# Nanobody mutations at the interface with a prohead protease

The target is a prohead protease from Clostridiaceae.

Target sequence: MIMREKLKKDLFDKRITDIVANRIYLIHVPEGEECGDIYIEYMFYNKSKTDYSSNRALYRKHYIQIDIFSIGDFTDLENALEEVLQEKGYCDIESVDGFEEKTKLYTLKYRCTYKERLNA

Starting nanobody sequence: QVQLVETGGGLVQAGGSLRLSCAASGNIDSNYVMGWYRQAPGKQRELVAAITYEGGTGYADSVQGRFTISRDNAKNAVYLQMNSLTPEDTAVYFCNAHDRGGGPGYKREYYWGQGTQVTVSS

Predicted structure:
Amino acid sequence: MIMREKLKKDLFDKRITDIVANRIYLIHVPEGEECGDIYIEYMFYNKSKTDYSSNRALYRKHYIQIDIFSIGDFTDLENALEEVLQEKGYCDIESVDGFEEKTKLYTLKYRCTYKERLNA
Amino acid sequence: QVQLVETGGGLVQAGGSLRLSCAASGNIDSNYVMGWYRQAPGKQRELVAAITYEGGTGYADSVQGRFTISRDNAKNAVYLQMNSLTPEDTAVYFCNAHDRGGGPGYKREYYWGQGTQVTVSS
Repeated sequence: MIMREKLKKDLFDKRITDIVANRIYLIHVPEGEECGDIYIEYMFYNKSKTDYSSNRALYRKHYIQIDIFSIGDFTDLENALEEVLQEKGYCDIESVDGFEEKTKLYTLKYRCTYKERLNA
Repeated sequence: QVQLVETGGGLVQAGGSLRLSCAASGNIDSNYVMGWYRQAPGKQRELVAAITYEGGTGYADSVQGRFTISRDNAKNAVYLQMNSLTPEDTAVYFCNAHDRGGGPGYKREYYWGQGTQVTVSS
């Protein structure tokens, strides 16, 4: 299963969808769609070209950002997301709280990694 | 107000490569997502790839690993490198830019280029 399919499947875990329903978006909400009071956006970062070694690589490291947006409390979603990420093998999990003045949304931006085994 | 101009479309044989370019003018800032959508005959316009100002990316599953999006923030330009093309990639490709605002009642600004035809022959 390719990494982007895996992340999407993992984020559509019942613990998360019980809170945000289907409001889980790659990059940003599609044109014409309402994102509601609480939702998730996710995206990937480019890997460094310096990851290559003289030996063949055994793993590909994926860099991931997952953003929670809410008009209010997101504690239950925060707990659900962290539980899912830890259970599904994501590492280096960190988050930063914020607030967007233009939209009046509280934000919680997660960054994490996933090591994909290349010769499994 | 943003204007988008695409270049680089054309006809290519299956297995070949093309590089699309899109230059933005007007008020593009770090709050804008840029990317490409495509529309094949009889189908709805679909996301191909998008990139944030900070370099976060998303790809449609059908192009993952074959297409690479990149962004030059100094030139307000976005590029799509398309490798290993198949006839199923035949479509009009549209450059897009939109602000990343969201939440209840927020009106997002969405801008589209004119589109550039990509045709992949077998």

All structures and binding outcomes described here are computed, not measured.

## Design 1: T57V/G103L

In the nanobody's CDR2, T57 hydrogen-bonds to the backbone of target F44, while G103 in CDR3 grazes target C35, G36, Y39 and L105. With T57V/G103L, predicted affinity falls, so the starting sequence remains the working design.

V57 keeps the backbone-to-backbone bond but lacks threonine's hydroxyl, and L103 reaches target T103 and K104. The effects of the two mutations cannot be separated.

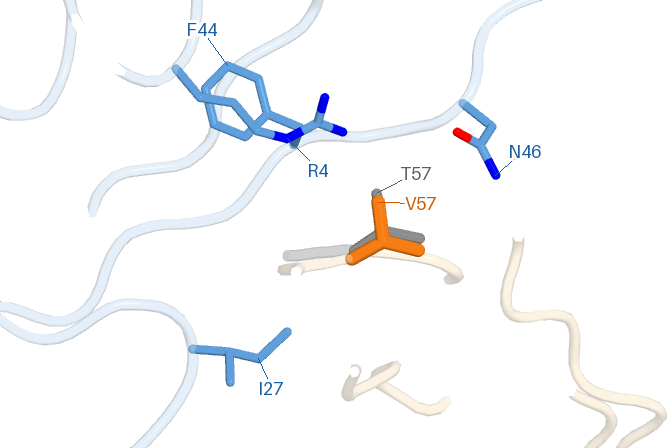
T57V beside target I27, F44 and N46, with the old side chain gray, the new one orange and target residues blue. Each close-up shows one of several predicted models, with close polar atoms joined by dashes; the description keeps to bonds found in a majority of the models.

## Design 2: G103L/R108F

G103L/R108F pairs the same leucine with a change at CDR3 R108, which rests against target V29 and hydrogen-bonds to the P30 and E33 backbone. The modelled interface deteriorates sharply.

F108 still meets target V29 but loses the hydrogen bonds. L103 lies against target T103, K104 and L105, and binder Y106 loses contact with T103. Either the missing bonds or the leucine's bulk could be responsible.

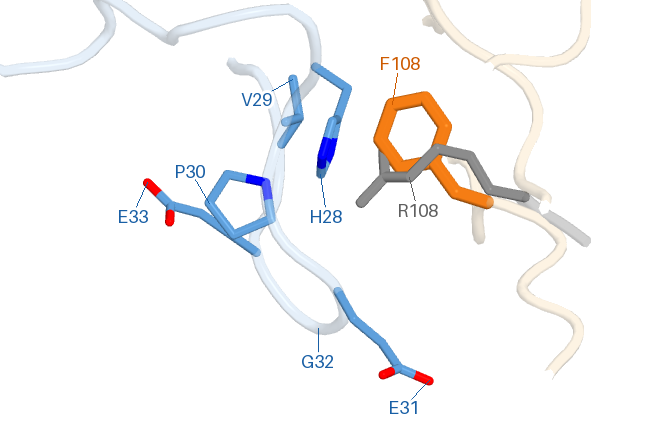
R108F beside target V29, P30, E31 and E33.

## Design 3: G101P

G101P replaces a CDR3 glycine that only brushes target T103. Predicted affinity rises, and this becomes the working design.

P101 sits against target F69 and E100, and the binder G102 backbone gains a hydrogen bond to target Y39, although binder Y110 loses its bonds to the target backbone. Proline probably adds nonpolar contact while restraining the loop.

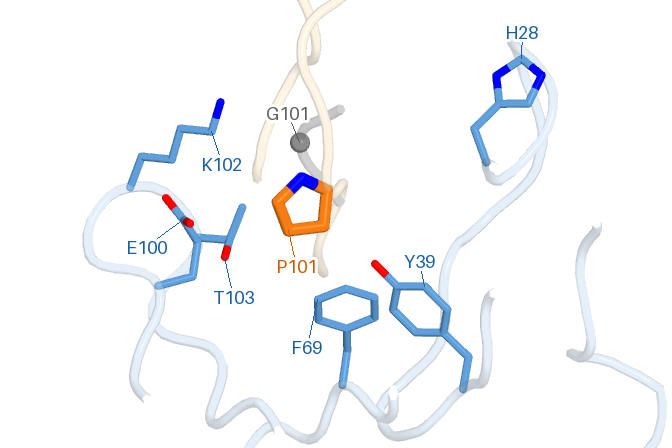
G101P among target Y39, F69, E100 and T103.

## Design 4: N31R/G102S

N31R/G102S alters CDR1 N31, in marginal contact with target K102, and CDR3 G102, whose backbone bonds to target Y39. Computed binding goes up, and both mutations are carried forward.

R31 forms a salt bridge with target E100, though it also lies against the like-charged K102. S102 preserves the backbone bond and adds contact with target V29 and C35. Either mutation could supply the gain.

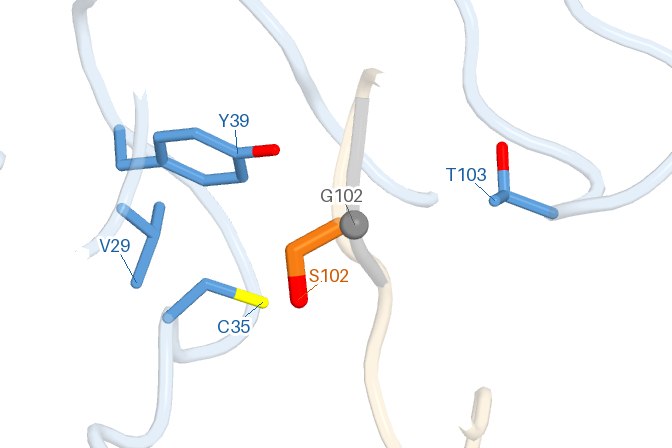
G102S near target V29, C35 and Y39.

## Design 5: T52I/R100L/P101L

CDR2 T52 touches target M43. In CDR3, R100 forms salt bridges with target E41 and D67 and bonds to the I27 backbone, while P101 meets target F69, E100 and L105. T52I/R100L/P101L is expected to be a much weaker binder.

The nanobody cannot be placed reliably, so its contacts are unknown. Leaving the target's acidic pair without a positive partner is one plausible cause.

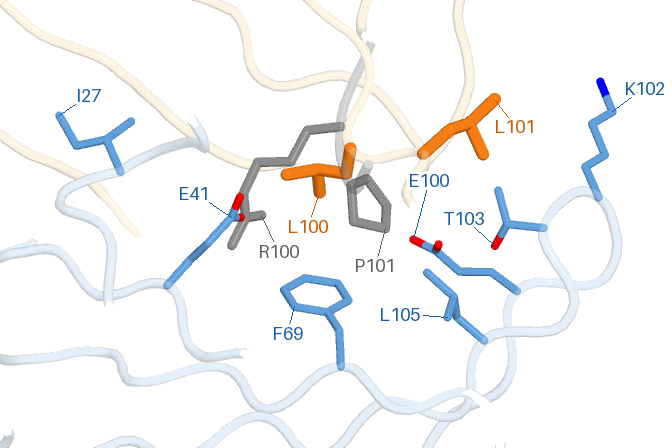
R100L/P101L with target I27, E41, F69 and L105.

## Design 6: R31D/G56I/S102G

R31D/G56I/S102G reverses the charge beside target E100 and K102, enlarges a CDR2 glycine skirting target I27, M43, F44 and Y45, and removes the serine touching target V29 and C35. Predicted affinity falls steeply.

No dependable binding geometry emerges. Repulsion from target E100, crowding in CDR2 and loss of the serine contacts could all contribute.

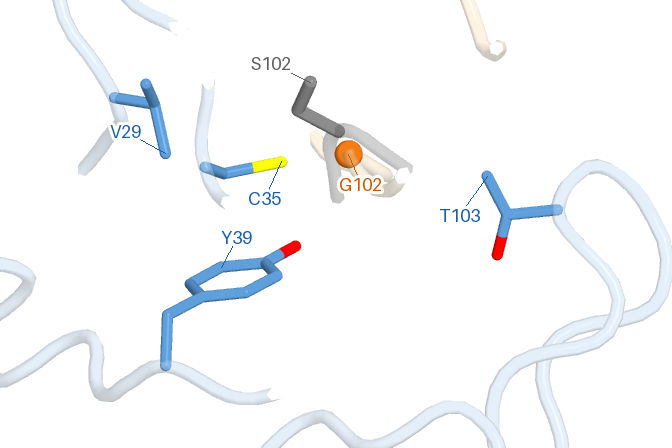
S102G near target V29, C35 and Y39.

## Design 7: T57I/Y59W/Y110F

T57I/Y59W/Y110F changes CDR2 T57, bonded to the target F44 backbone; CDR2 Y59, loosely adjoining target R4 and L26; and CDR3 Y110, which leans on target E31. The modelled interface improves, and all three mutations join the working design.

W59 contacts target F44 and bonds through its backbone to R4. I57 keeps the backbone pairing, F110 stays against target E31, and framework Y37 gains a hydrogen bond to target H28. The tryptophan's aromatic packing is a plausible source of the gain, but it is not tested alone.

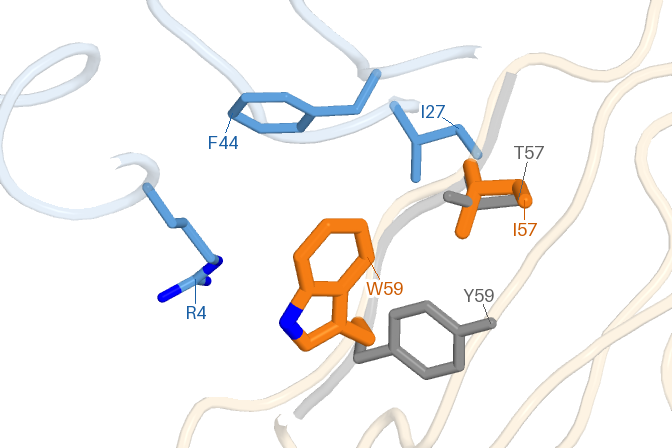
T57I/Y59W beside target R4, I27 and F44.

## Design 8: G55D/G56K/G103E

G55D/G56K/G103E puts charges in place of lightly engaged glycines: CDR2 G55 and G56 near target F44 and Y45, and CDR3 G103 near target C35, T103 and L105. The combination is computed to be highly unfavorable.

The complex is too uncertain for contacts to be assigned. These partly nonpolar sites may offer little room for charged side chains, or the loops may need glycine's flexibility.

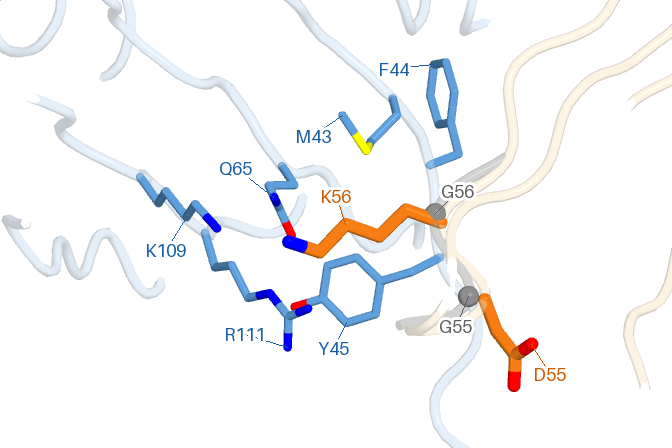
G55D/G56K superimposed on the working design's pose, with target M43, F44, Y45 and R111.

## Design 9: R100Y

R100Y replaces the CDR3 arginine that pairs with E41 and D67 on the target's strands. Computed binding goes down.

Y100 hydrogen-bonds to both acids, but the salt bridges and the bond to the target I27 backbone disappear. A neutral donor seems an incomplete substitute for positive charge at this acidic site.

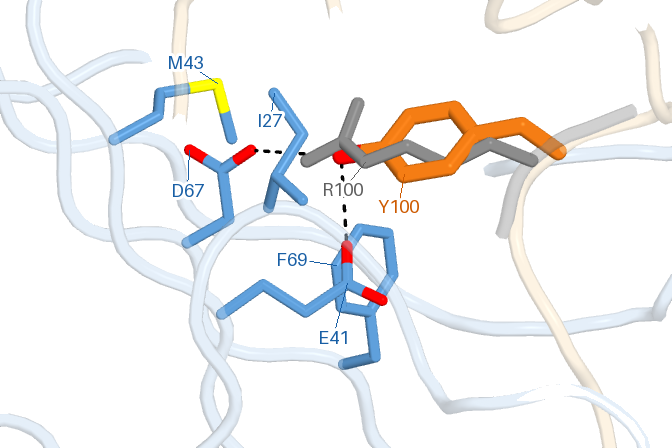
R100Y among target I27, E41 and D67.

## Design 10: G56I

G56I alone adds a branched side chain where CDR2 skims target I27, M43, F44 and Y45. Predicted affinity falls by a wide margin.

I56 contacts target M43 and Y45, but in CDR3, H98 loses its hydrogen bond to target H28 and R100 its close packing with target E41. The added bulk may shift how the whole nanobody sits.

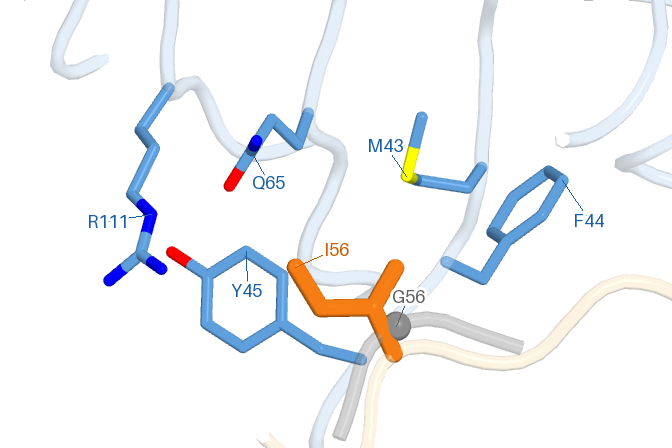
G56I beside target M43, F44 and Y45.

## Design 11: R31N/P101D

R31N/P101D reverts the CDR1 arginine lying against target K102 and replaces the CDR3 proline that meets target F69, E100 and L105. The modelled interface deteriorates severely.

N31 makes no lasting contact, and D101 sits near the like-charged target E100. Binder H98 and R100 lose hydrogen bonds, although binder D99 gains a salt bridge to target K102. Repulsion and lost proline packing are likely costs, and the reversion may add to them.

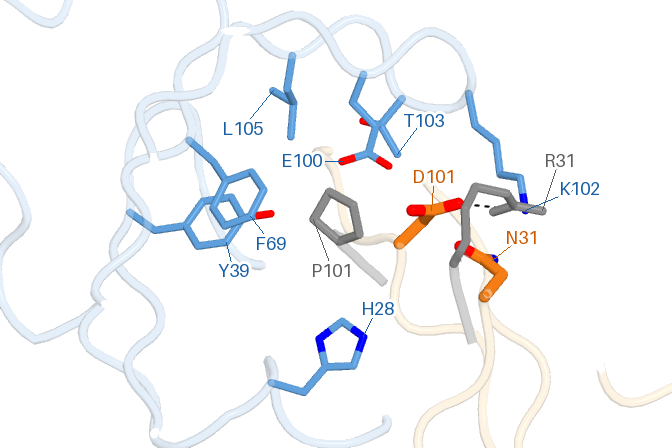
R31N/P101D with target F69, E100, K102 and L105.

## Design 12: G56D/S102K

G56D/S102K places charges at the CDR2 glycine near target M43 and Y45 and at the CDR3 serine nestled against target V29 and C35. A far weaker binder is expected.

The prediction settles on no trustworthy arrangement. Both sites may need small residues, in keeping with the result for G56I.

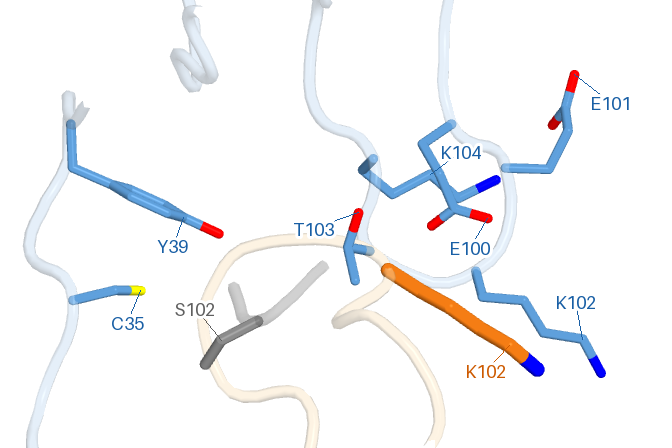
S102K superimposed on the working design's pose, with target C35, Y39 and T103.

## Design 13: G103A

G103A adds a methyl group where CDR3 lightly meets target C35, T103 and L105. Predicted affinity is essentially unchanged, and the working design keeps glycine.

A103 contacts target T103 and L105, and binder P104 reaches target G36. A small side chain appears to fit, but the extra contacts bring no evident benefit.

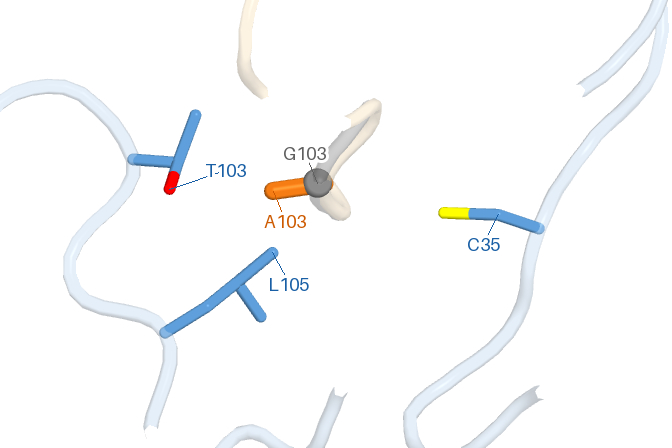
G103A near target C35, T103 and L105.

## Design 14: R31D/G58A/W59Y

CDR1 R31 adjoins target K102. In CDR2, G58 grazes target L26 and I27, and W59 engages target R4 and F44. R31D/G58A/W59Y is computed to be unfavorable.

Binder D29, D31 and D99 form salt bridges with target K102, and A58 fits against target L26 and I27. However, D31 approaches the like-charged target E100, Y59 lacks the F44 contact, and binder P101 separates from target F69. These costs apparently outweigh the new salt bridges, though no single mutation can be blamed.

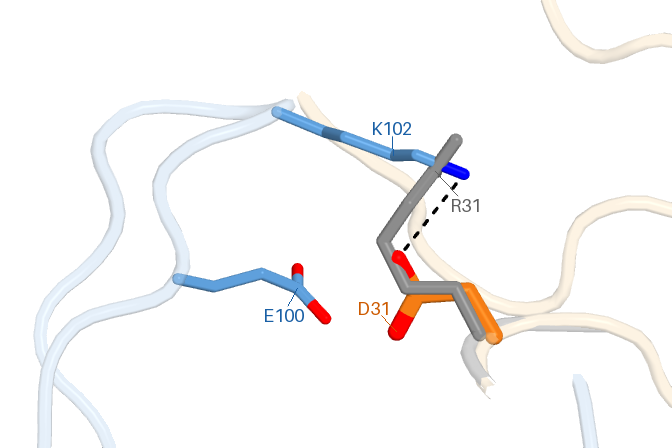
R31D beside target E100 and K102.

## Design 15: P101F

P101F exchanges the CDR3 proline at target F69, E100 and L105 for an aromatic residue. Computed binding goes down.

F101 retains target F69 and E100 but not L105, and neighboring binder R100 loses its bond to target I27 and its packing with E41. Proline's compact shape and backbone restraint probably matter more than hydrophobicity alone.

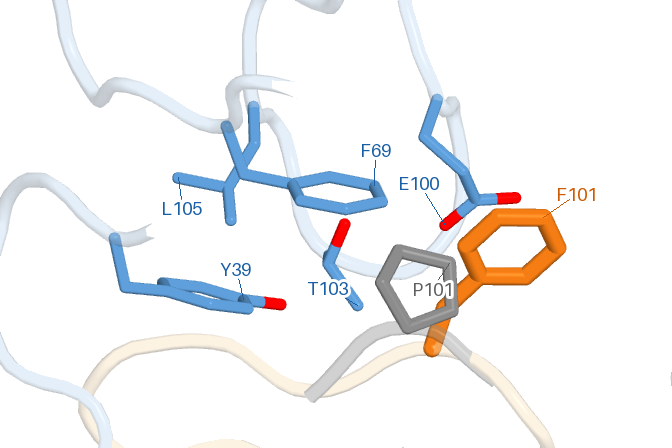
P101F among target F69, E100 and L105.

## Design 16: I57M

I57M changes the CDR2 residue whose backbone pairs with target F44. The modelled interface holds about level, so isoleucine stays.

M57 keeps the pairing and also touches target Y45. Because the bond uses main-chain atoms, the position probably allows some variety of side chain.

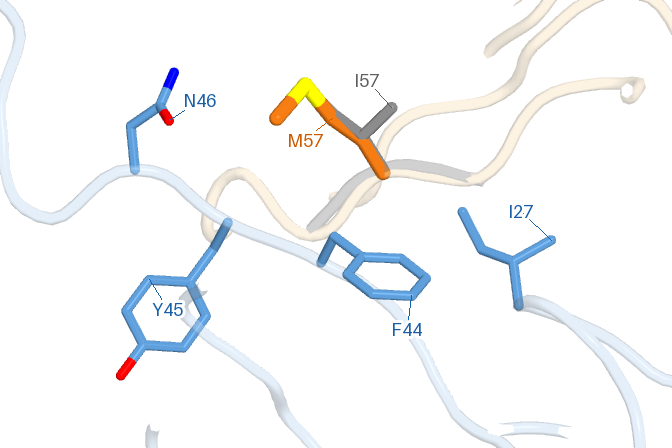
I57M beside target I27, F44 and Y45.

## N31R/T57I/Y59W/G101P/G102S/Y110F

Design 7 is the best overall. Its interface is modelled with confidence, and its predicted affinity is far above that of the starting nanobody.

Final sequence: QVQLVETGGGLVQAGGSLRLSCAASGNIDSRYVMGWYRQAPGKQRELVAAITYEGGIGWADSVQGRFTISRDNAKNAVYLQMNSLTPEDTAVYFCNAHDRPSGPGYKREFYWGQGTQVTVSS

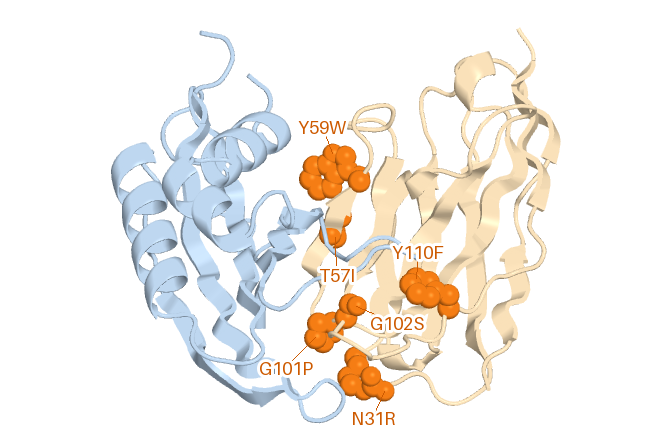
The final complex, with the target pale blue, the nanobody pale orange and side chains that differ from the start as orange spheres.

In CDR3, the predictions favor arginine at 100 against target E41 and D67, followed by proline at 101 against target F69 and L105. In CDR2 they favor glycine at 56, and accept isoleucine or methionine at 57, whose backbone pairs with target F44. Single mutations support each of these preferences. Evidence is less direct for binder R31 near target E100 and K102, W59 against target F44, a small serine at 102 beside target V29 and C35, and R108 and F110 along the target's V29–E31 loop, since these change only in combination.

The predictions disfavor bulk at binder position 56, loss of positive charge at 100, and large or acidic replacements for P101. Alanine is tolerated at binder position 103, but every combination with a larger residue there lowers predicted affinity.